Q: The target is L-threonylcarbamoyladenylate synthase from Oscillospiraceae: MYKVLKPCAETYKLAGEAIKRGKVIVVPTDAVYAVVCDAFNKEAVERLREIRQSPQDKPLSLIIDKKDIDKYCHIKNETYKSIIDALLPGKVSFLVNKKGDIFTDAVPNSDAICIFWQDNETKGVYEESGTVLAISSANKAGLPEAITLEQAISFFEDEVELFIDSGEERGNKGTTQLDIRNDSISIMRESPMFPLVEINKVLEAKGIPALRKV

The starting minibinder is: MKTLEEMYDLLLDEKADKISFPPDVTPEEIYEKFEELYNKFKDTAENDDDLYDKLYYNLKDRFFYDI

Folding the sequences together gives this model.
């Protein structure tokens, strides 16, 4: 039997305990619902892919506090660090070069990781888990993202032991994804939840040059 | 029903060009997966819009970060 809990300090402690036991849980984001697990726990990562019906070589995004990005990643230059600092926490994910042979279960066969950092329930779970979290949208492979708690529950039911309920609908698409591994920034995906025009307003307010599509 | 070629043209022409493929995936890999998905769904989809949605969401799930 799965539990549905509201966001609060006790919920985050219970979520952190589940993550430490290698479980997958459902948590809201700034837009859609997500599944998360311990990125360093091979069985947990495999389980996350199994319940999503995803290929076992599917790369997952990682929840990493922006203050810890330098621990795991090579950031090309100070301009890119400024962009990260301006946009995170937020509805942006960054594709960055990883240091060494890390996160090989969550991100197989790649020198890069996609970093997710939002100031919401995912942060509460992250802090109580004490680890890097693997994250993906809360849907079965090939289907639209779960926008509501009811949709997330209908996908997983007892395959997930805990659902955290945002109490509201926040959006219907994931993050805008920026690739900052190279000499220029590529837009991997522009989400309607945080499109390039809104990103550029934030950057320009901080004196950072606007990003452009190719 | 639209053909494989017509559906692939829709994908490339889609104003939701908000989909950019990861740089480590070749155009050949994308087309091969798209063809596989087309053959999987062409006979069970309800209409062209349904077929396109099935192709789109499955291709996205295969090659993109979901969140």
């Amino acid at each position: 039997m799965y539990k549905v809990l509201k966001p609060c300090a006790e919920t985050y402690k219970l979520a952190g305990e589940a993550i430490k036991r290698g479980k997958v849980i459902v948590v809201p984001t700034d837009a859609v619902y997500a599944v998360v697990c311990d990125a360093f726990n091979k069985e947990a990562v495999e389980r996350l892919r199994e319940i999503r019906q995803s290929p076992q070589d599917k790369p997952l995004s990682l929840i990493i506090d922006k203050k810890d990005i330098d621990k795991y990643c090579h950031i090309k230059n100070e301009t890119y660090k400024s962009i990260i600092d301006a946009l995170l926490p937020g509805k942006v994910s960054f594709l960055v070069n990883k240091k060494g042979d890390i996160f090989t279960d969550a991100v197989p066969n790649s020198d890069a990781i996609c970093i997710f950092w939002q100031d919401n329930e995912t942060k509460g779970v992250y802090e109580e888990s004490g680890t890097v979290l693997a994250i993906s949208s809360a849907n079965k492979a090939g289907l639209p993202e779960a926008i509501t708690l009811e949709q997330a529950i209908s996908f997983f039911e007892d395959e997930v032991e805990l659902f955290i309920d945002s109490g509201e609908e926040r959006g219907n698409k994931g993050t805008t994804q920026l690739d900052i591994r190279n000499d220029s920034i590529s837009i991997m995906r522009e989400s309607p939840m945080f499109p390039l025009v809104e990103i550029n307003k934030v950057l320009e307010a901080k004196g950072i040059p606007a990003l452009r599509k190719v | 029903m639209k053909t494989l070629e017509e559906m692939y043209d829709l994908l490339l022409d889609e104003k939701a060009d908000k989909i950019s493929f990861p740089p480590d995936v070749t155009p050949e890999e994308i087309y091969e997966k798209f063809e596989e998905l087309y053959n999987k769904f062409k006979d069970t989809a309800e209409n062209d819009d349904d077929l396109y949605d099935k192709l789109y969401y499955n291709l996205k799930d295969r090659f993109f970060y979901d969140i």

A: Every structure and outcome here is computed, and none is confirmed by experiment.

Q: Binder F63 has no steady target contact, while Y65 rests against target P59, L60, L95 and C114. Do F63P and Y65F leave predicted binding better or worse?

A: Far worse. The variant cannot be placed reliably on the target, so no contacts explain it. Proline may distort the end of helix 3, or the tyrosine hydroxyl may matter.

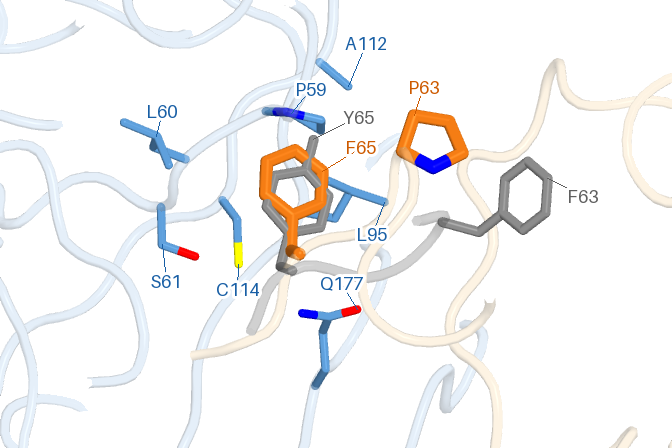
F63P and Y65F near target P59, L95 and C114, with old side chains gray, new ones orange and target residues blue. Only one of the repeated predictions is pictured each time, with dashes for its possible hydrogen bonds; the text follows the consensus of the predictions, so the two can differ.

Q: Binder K18 makes a backbone hydrogen bond with target E190, and binder P22 touches target M188. How would you categorise K18E with P22M?

A: Affinity-enhancing in the prediction, so this becomes the parent sequence. E18 forms a salt bridge with target K173, and M22 lies against target K58 and P59. Either charge pairing or methionine's longer reach could help.

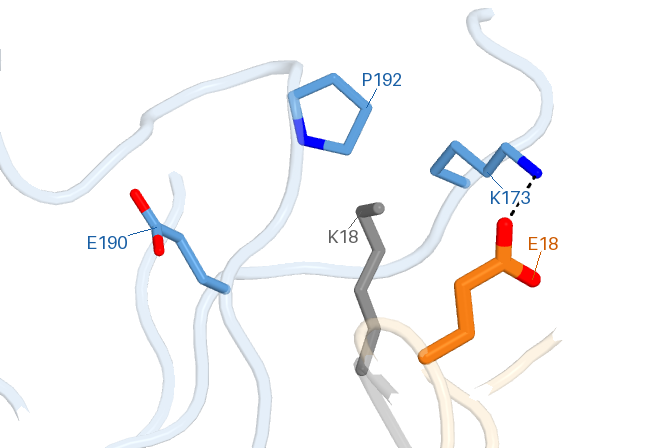
K18E near target K173, E190 and P192.

Q: Binder Y57 covers target G142, L143 and P144, and the binder's terminal I67 nestles against target F116 and I135 to S137. Does the Y57M, I67V variant gain or lose affinity?

A: It loses predicted affinity. V67 keeps the same partners, but M57 retains only G142, which suggests the missing ring is the cost.

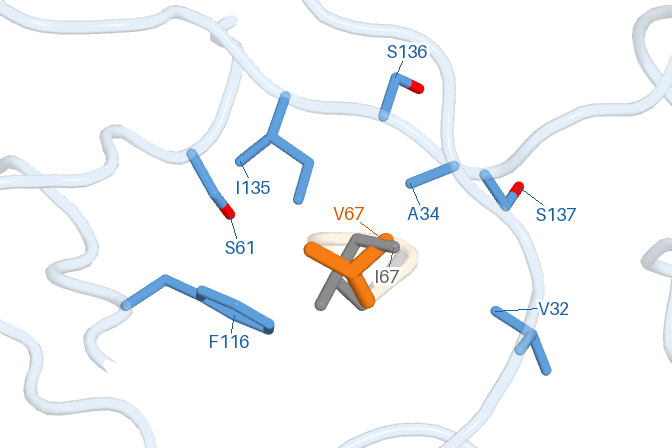
I67V near target F116, I135 and S136.

Q: Binder D61, in helix 3, forms salt bridges with target R52 and K58. Can a variant with D61Q and Y57H, which changes that ring again, out-bind the parent sequence?

A: No, it is predicted to fall far short. Q61 hydrogen-bonds to target R52 and N139, while H57 reaches only target L143. Reduced packing and lost salt bridges, including binder E18's, may both contribute.

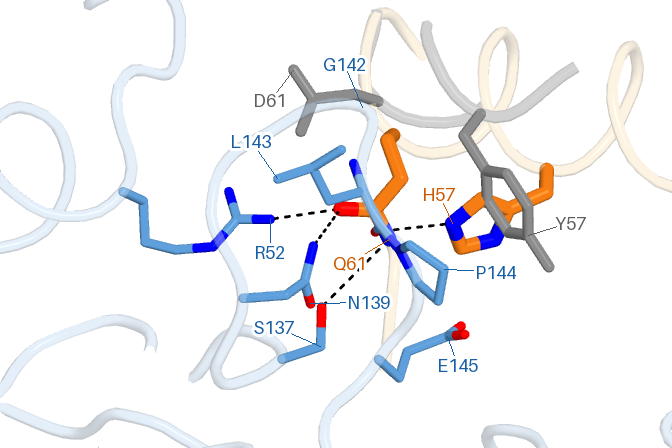
D61Q and Y57H near target R52, N139 and L143.

Q: D61Y replaces the same aspartate, and R62E changes a neighbour without steady target contact. What do they do to affinity?

A: They sharply reduce predicted affinity. Y61 lies along target S54, P55, A141 and G142, and E62 grazes target K58. The lost salt bridges, the charge reversal or both may be responsible.

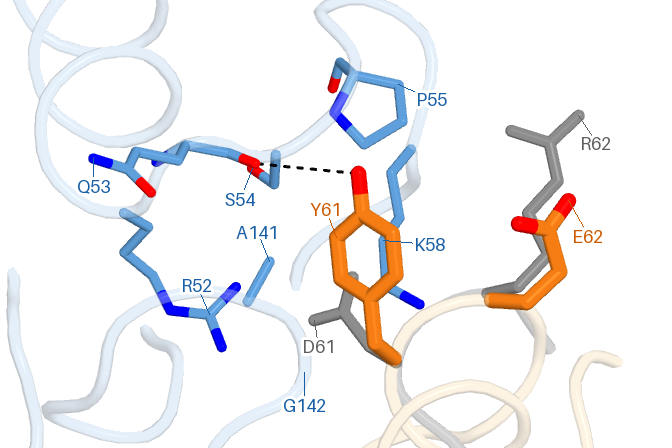
D61Y and R62E near target R52, P55 and K58.

Q: In the binder's tail, F64 only brushes target K58, while D66 pairs with the charges of target R52 and K58. Is binding better or worse with F64S and D66N?

A: Better, as modelled, and both edits carry forward. S64 makes a backbone hydrogen bond to target K58, and N66 bonds to target K58 and the S137 backbone. Binder I67 also pairs backbones with target T175. A better-seated tail may outweigh the lost salt bridges.

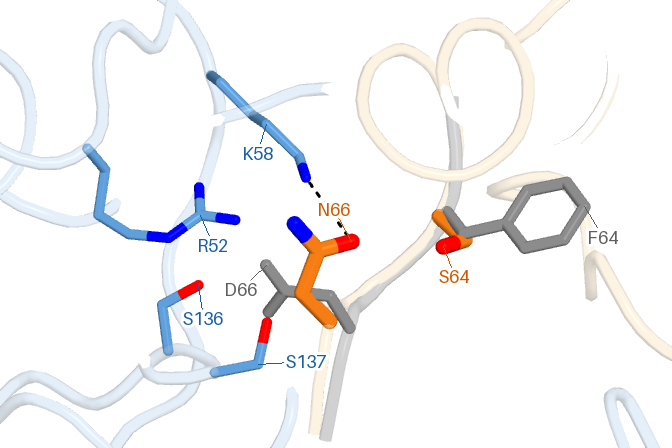
D66N and F64S near target R52, K58 and S137.

Q: Binder T3 has no lasting target contact, while loop residue S20 hydrogen-bonds to target Q177 and M188. Which category fits T3S with S20G?

A: Predicted affinity-enhancing, and both join the parent sequence. S3 stays uninvolved and G20 hardly meets the target, but binder D17 gains a backbone bond with target E190 and a salt bridge with target K213. Glycine may let this segment settle differently.

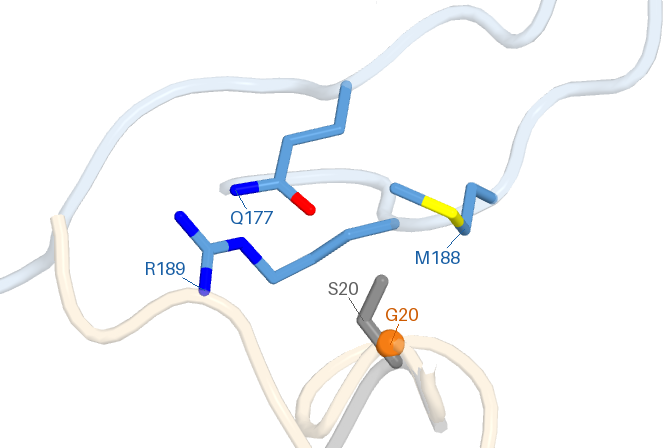
S20G near target Q177, M188 and R189.

Q: D17S alters that newly engaged aspartate, and I67V shortens the side chain beside target F116. Does this variant gain or lose affinity?

A: Neither; predicted affinity is about unchanged, and the parent sequence stays. S17 keeps the backbone bond and V67 holds its place, so the bridge to target K213 looks dispensable.

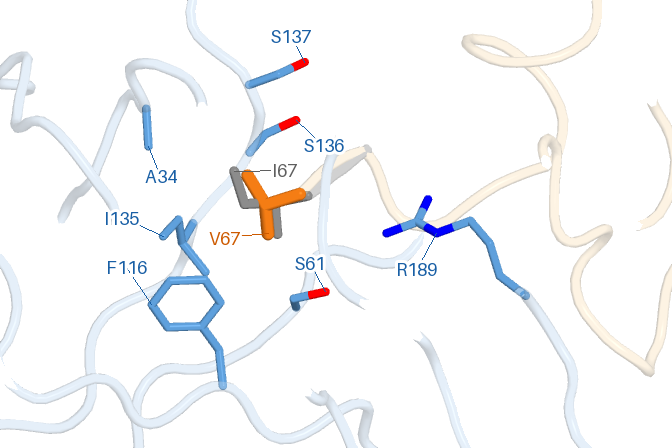
I67V beside target F116, I135 and R189.

Q: Binder F41, in helix 2, makes no steady target contact. Can F41Y with I67V out-bind the parent sequence?

A: No, the prediction is a tie. Y41 stays off the target, and V67 still meets target F116 and I135, probably because valine is also branched and nonpolar.

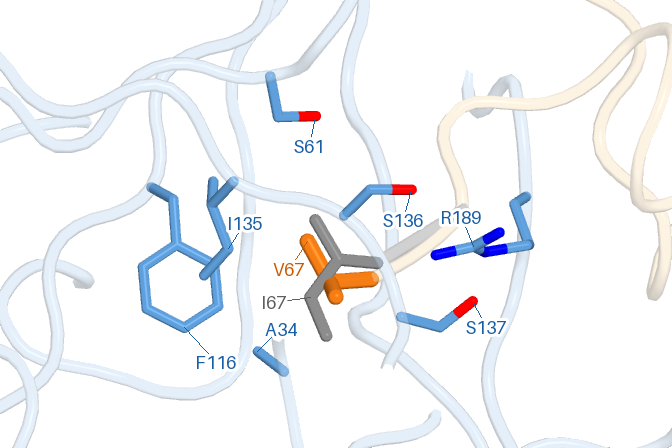
I67V among target A34, F116 and I135.

Q: Binder D61 pairs with target R52, and binder N66 bonds to target K58 and S137. What do D61F and N66D do to affinity?

A: They leave predicted affinity about level. F61 spreads over target R52 to S54, K140 and A141, while D66 regains salt bridges to target R52 and K58. These gains may offset the charge lost at 61.

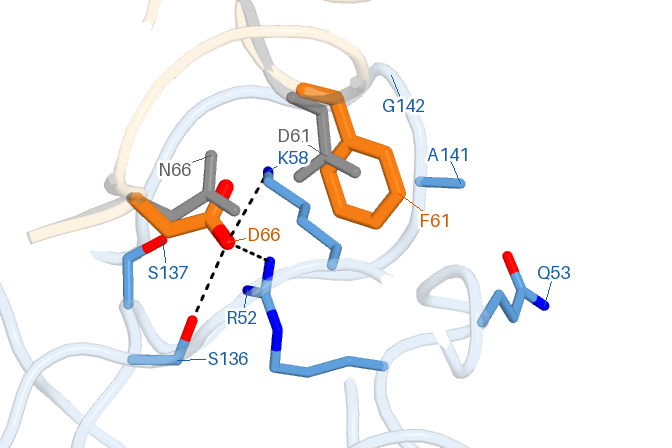
D61F and N66D near target R52, K58 and A141.

Q: Binder loop residue E46 lacks a steady target partner. Is binding better or worse with E46K and I67V?

A: Neither; modelled binding looks about equal. K46 finds no partner either, and V67 keeps the terminal packing. The target seems indifferent to this charge reversal.

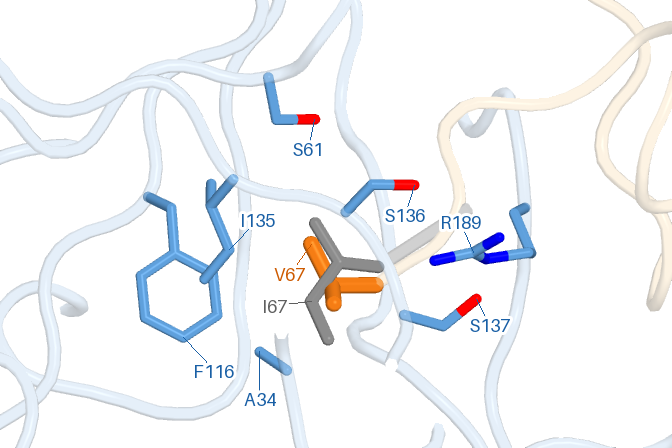
I67V near target S61, F116 and S137.

Q: Binder K2 also has no regular target contact. How would you categorise K2L with I67V?

A: Affinity-neutral, by prediction. L2 adds no contact and V67 still sits against target F116, so presumably little changes at the interface.

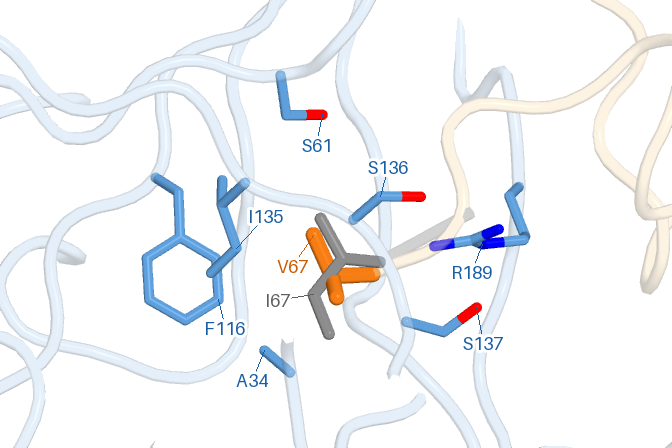
I67V alongside target F116, S136 and R189.

Q: Binder G20 skims target Q177, M188 and R189, and binder N58 just reaches target G142. Does the G20Y, N58Y variant gain or lose affinity?

A: It loses much predicted affinity. Y20 leans on target R189 and Y58 on target A141 and G142, but binder D17 loses both its links. Bulk at 20 may displace that segment, though N58Y could share the blame.

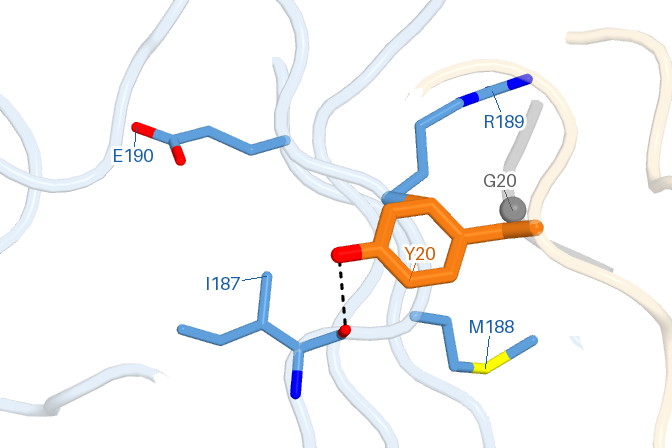
G20Y near target M188, R189 and E190.

Q: D61E lengthens the binder's acid facing target R52. Combined with I67V, can it out-bind the parent sequence?

A: No, they are expected to tie. E61 forms salt bridges with target R52 and K58, and V67 packs as before. Preserving each side chain's character probably explains the tolerance.

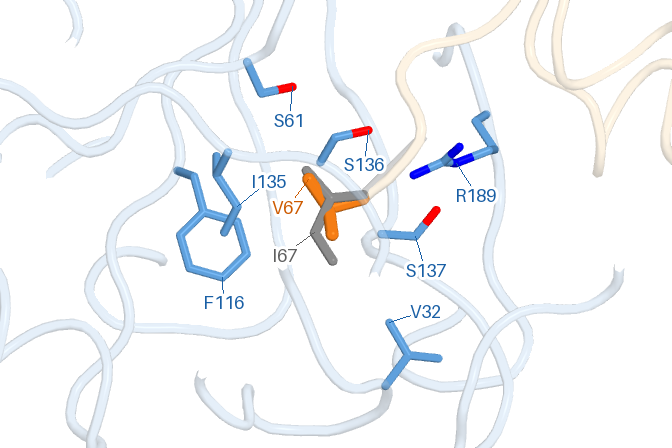
I67V near target V32, F116 and I135.

Q: Binder I19 lightly touches target R189, and binder D61 still pairs with target R52. What do I19T and D61P do to affinity?

A: They greatly reduce computed affinity. T19 has no steady contact, and P61 keeps target K58 and A141 but loses the salt bridge. Proline may also strain helix 3, although neither edit is tested alone.

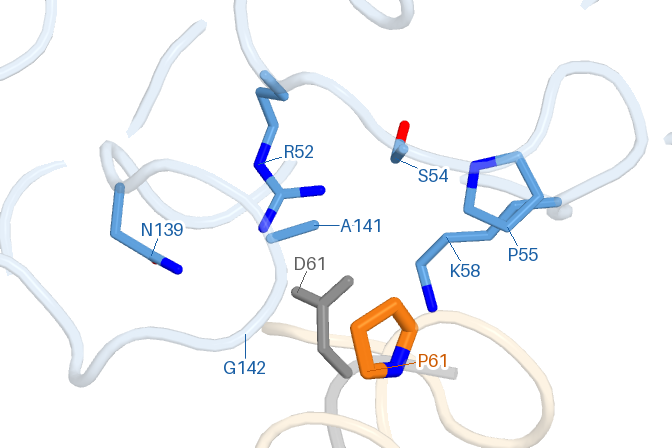
D61P near target R52, K58 and A141.

Q: Which design is best overall?

A: The one carrying K18E, P22M, F64S, D66N, T3S and S20G, with a confident interface and far better predicted binding than the start: MKSLEEMYDLLLDEKADEIGFMPDVTPEEIYEKFEELYNKFKDTAENDDDLYDKLYYNLKDRFSYNI

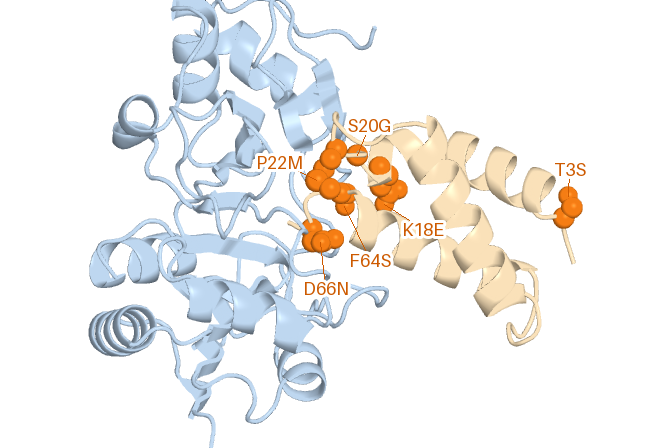
The final complex, with the target pale blue, the binder pale orange and side chains changed from the start as orange spheres.

Q: What does this target want from a binder?

A: The predictions favor a tail held by backbone hydrogen bonds to target K58, S137, T175 and R189, with small, polar S64 and N66 in the binder. Binder Y65 lays a ring against target P59, L95 and C114, and either isoleucine or valine at 67 suits the patch at target F116.

On helix 3, they favor tyrosine at 57 over target G142 to P144, and an acid at 61 facing target R52, though phenylalanine there is tolerated alongside binder D66. Earlier in the binder, they favor E18 near target K173, glycine at 20 and methionine at 22. Because the edits come in pairs, these individual preferences are inferences.

The predictions argue against prolines late in helix 3, smaller side chains at 57, D61Y with R62E, and tyrosines at both 20 and 58.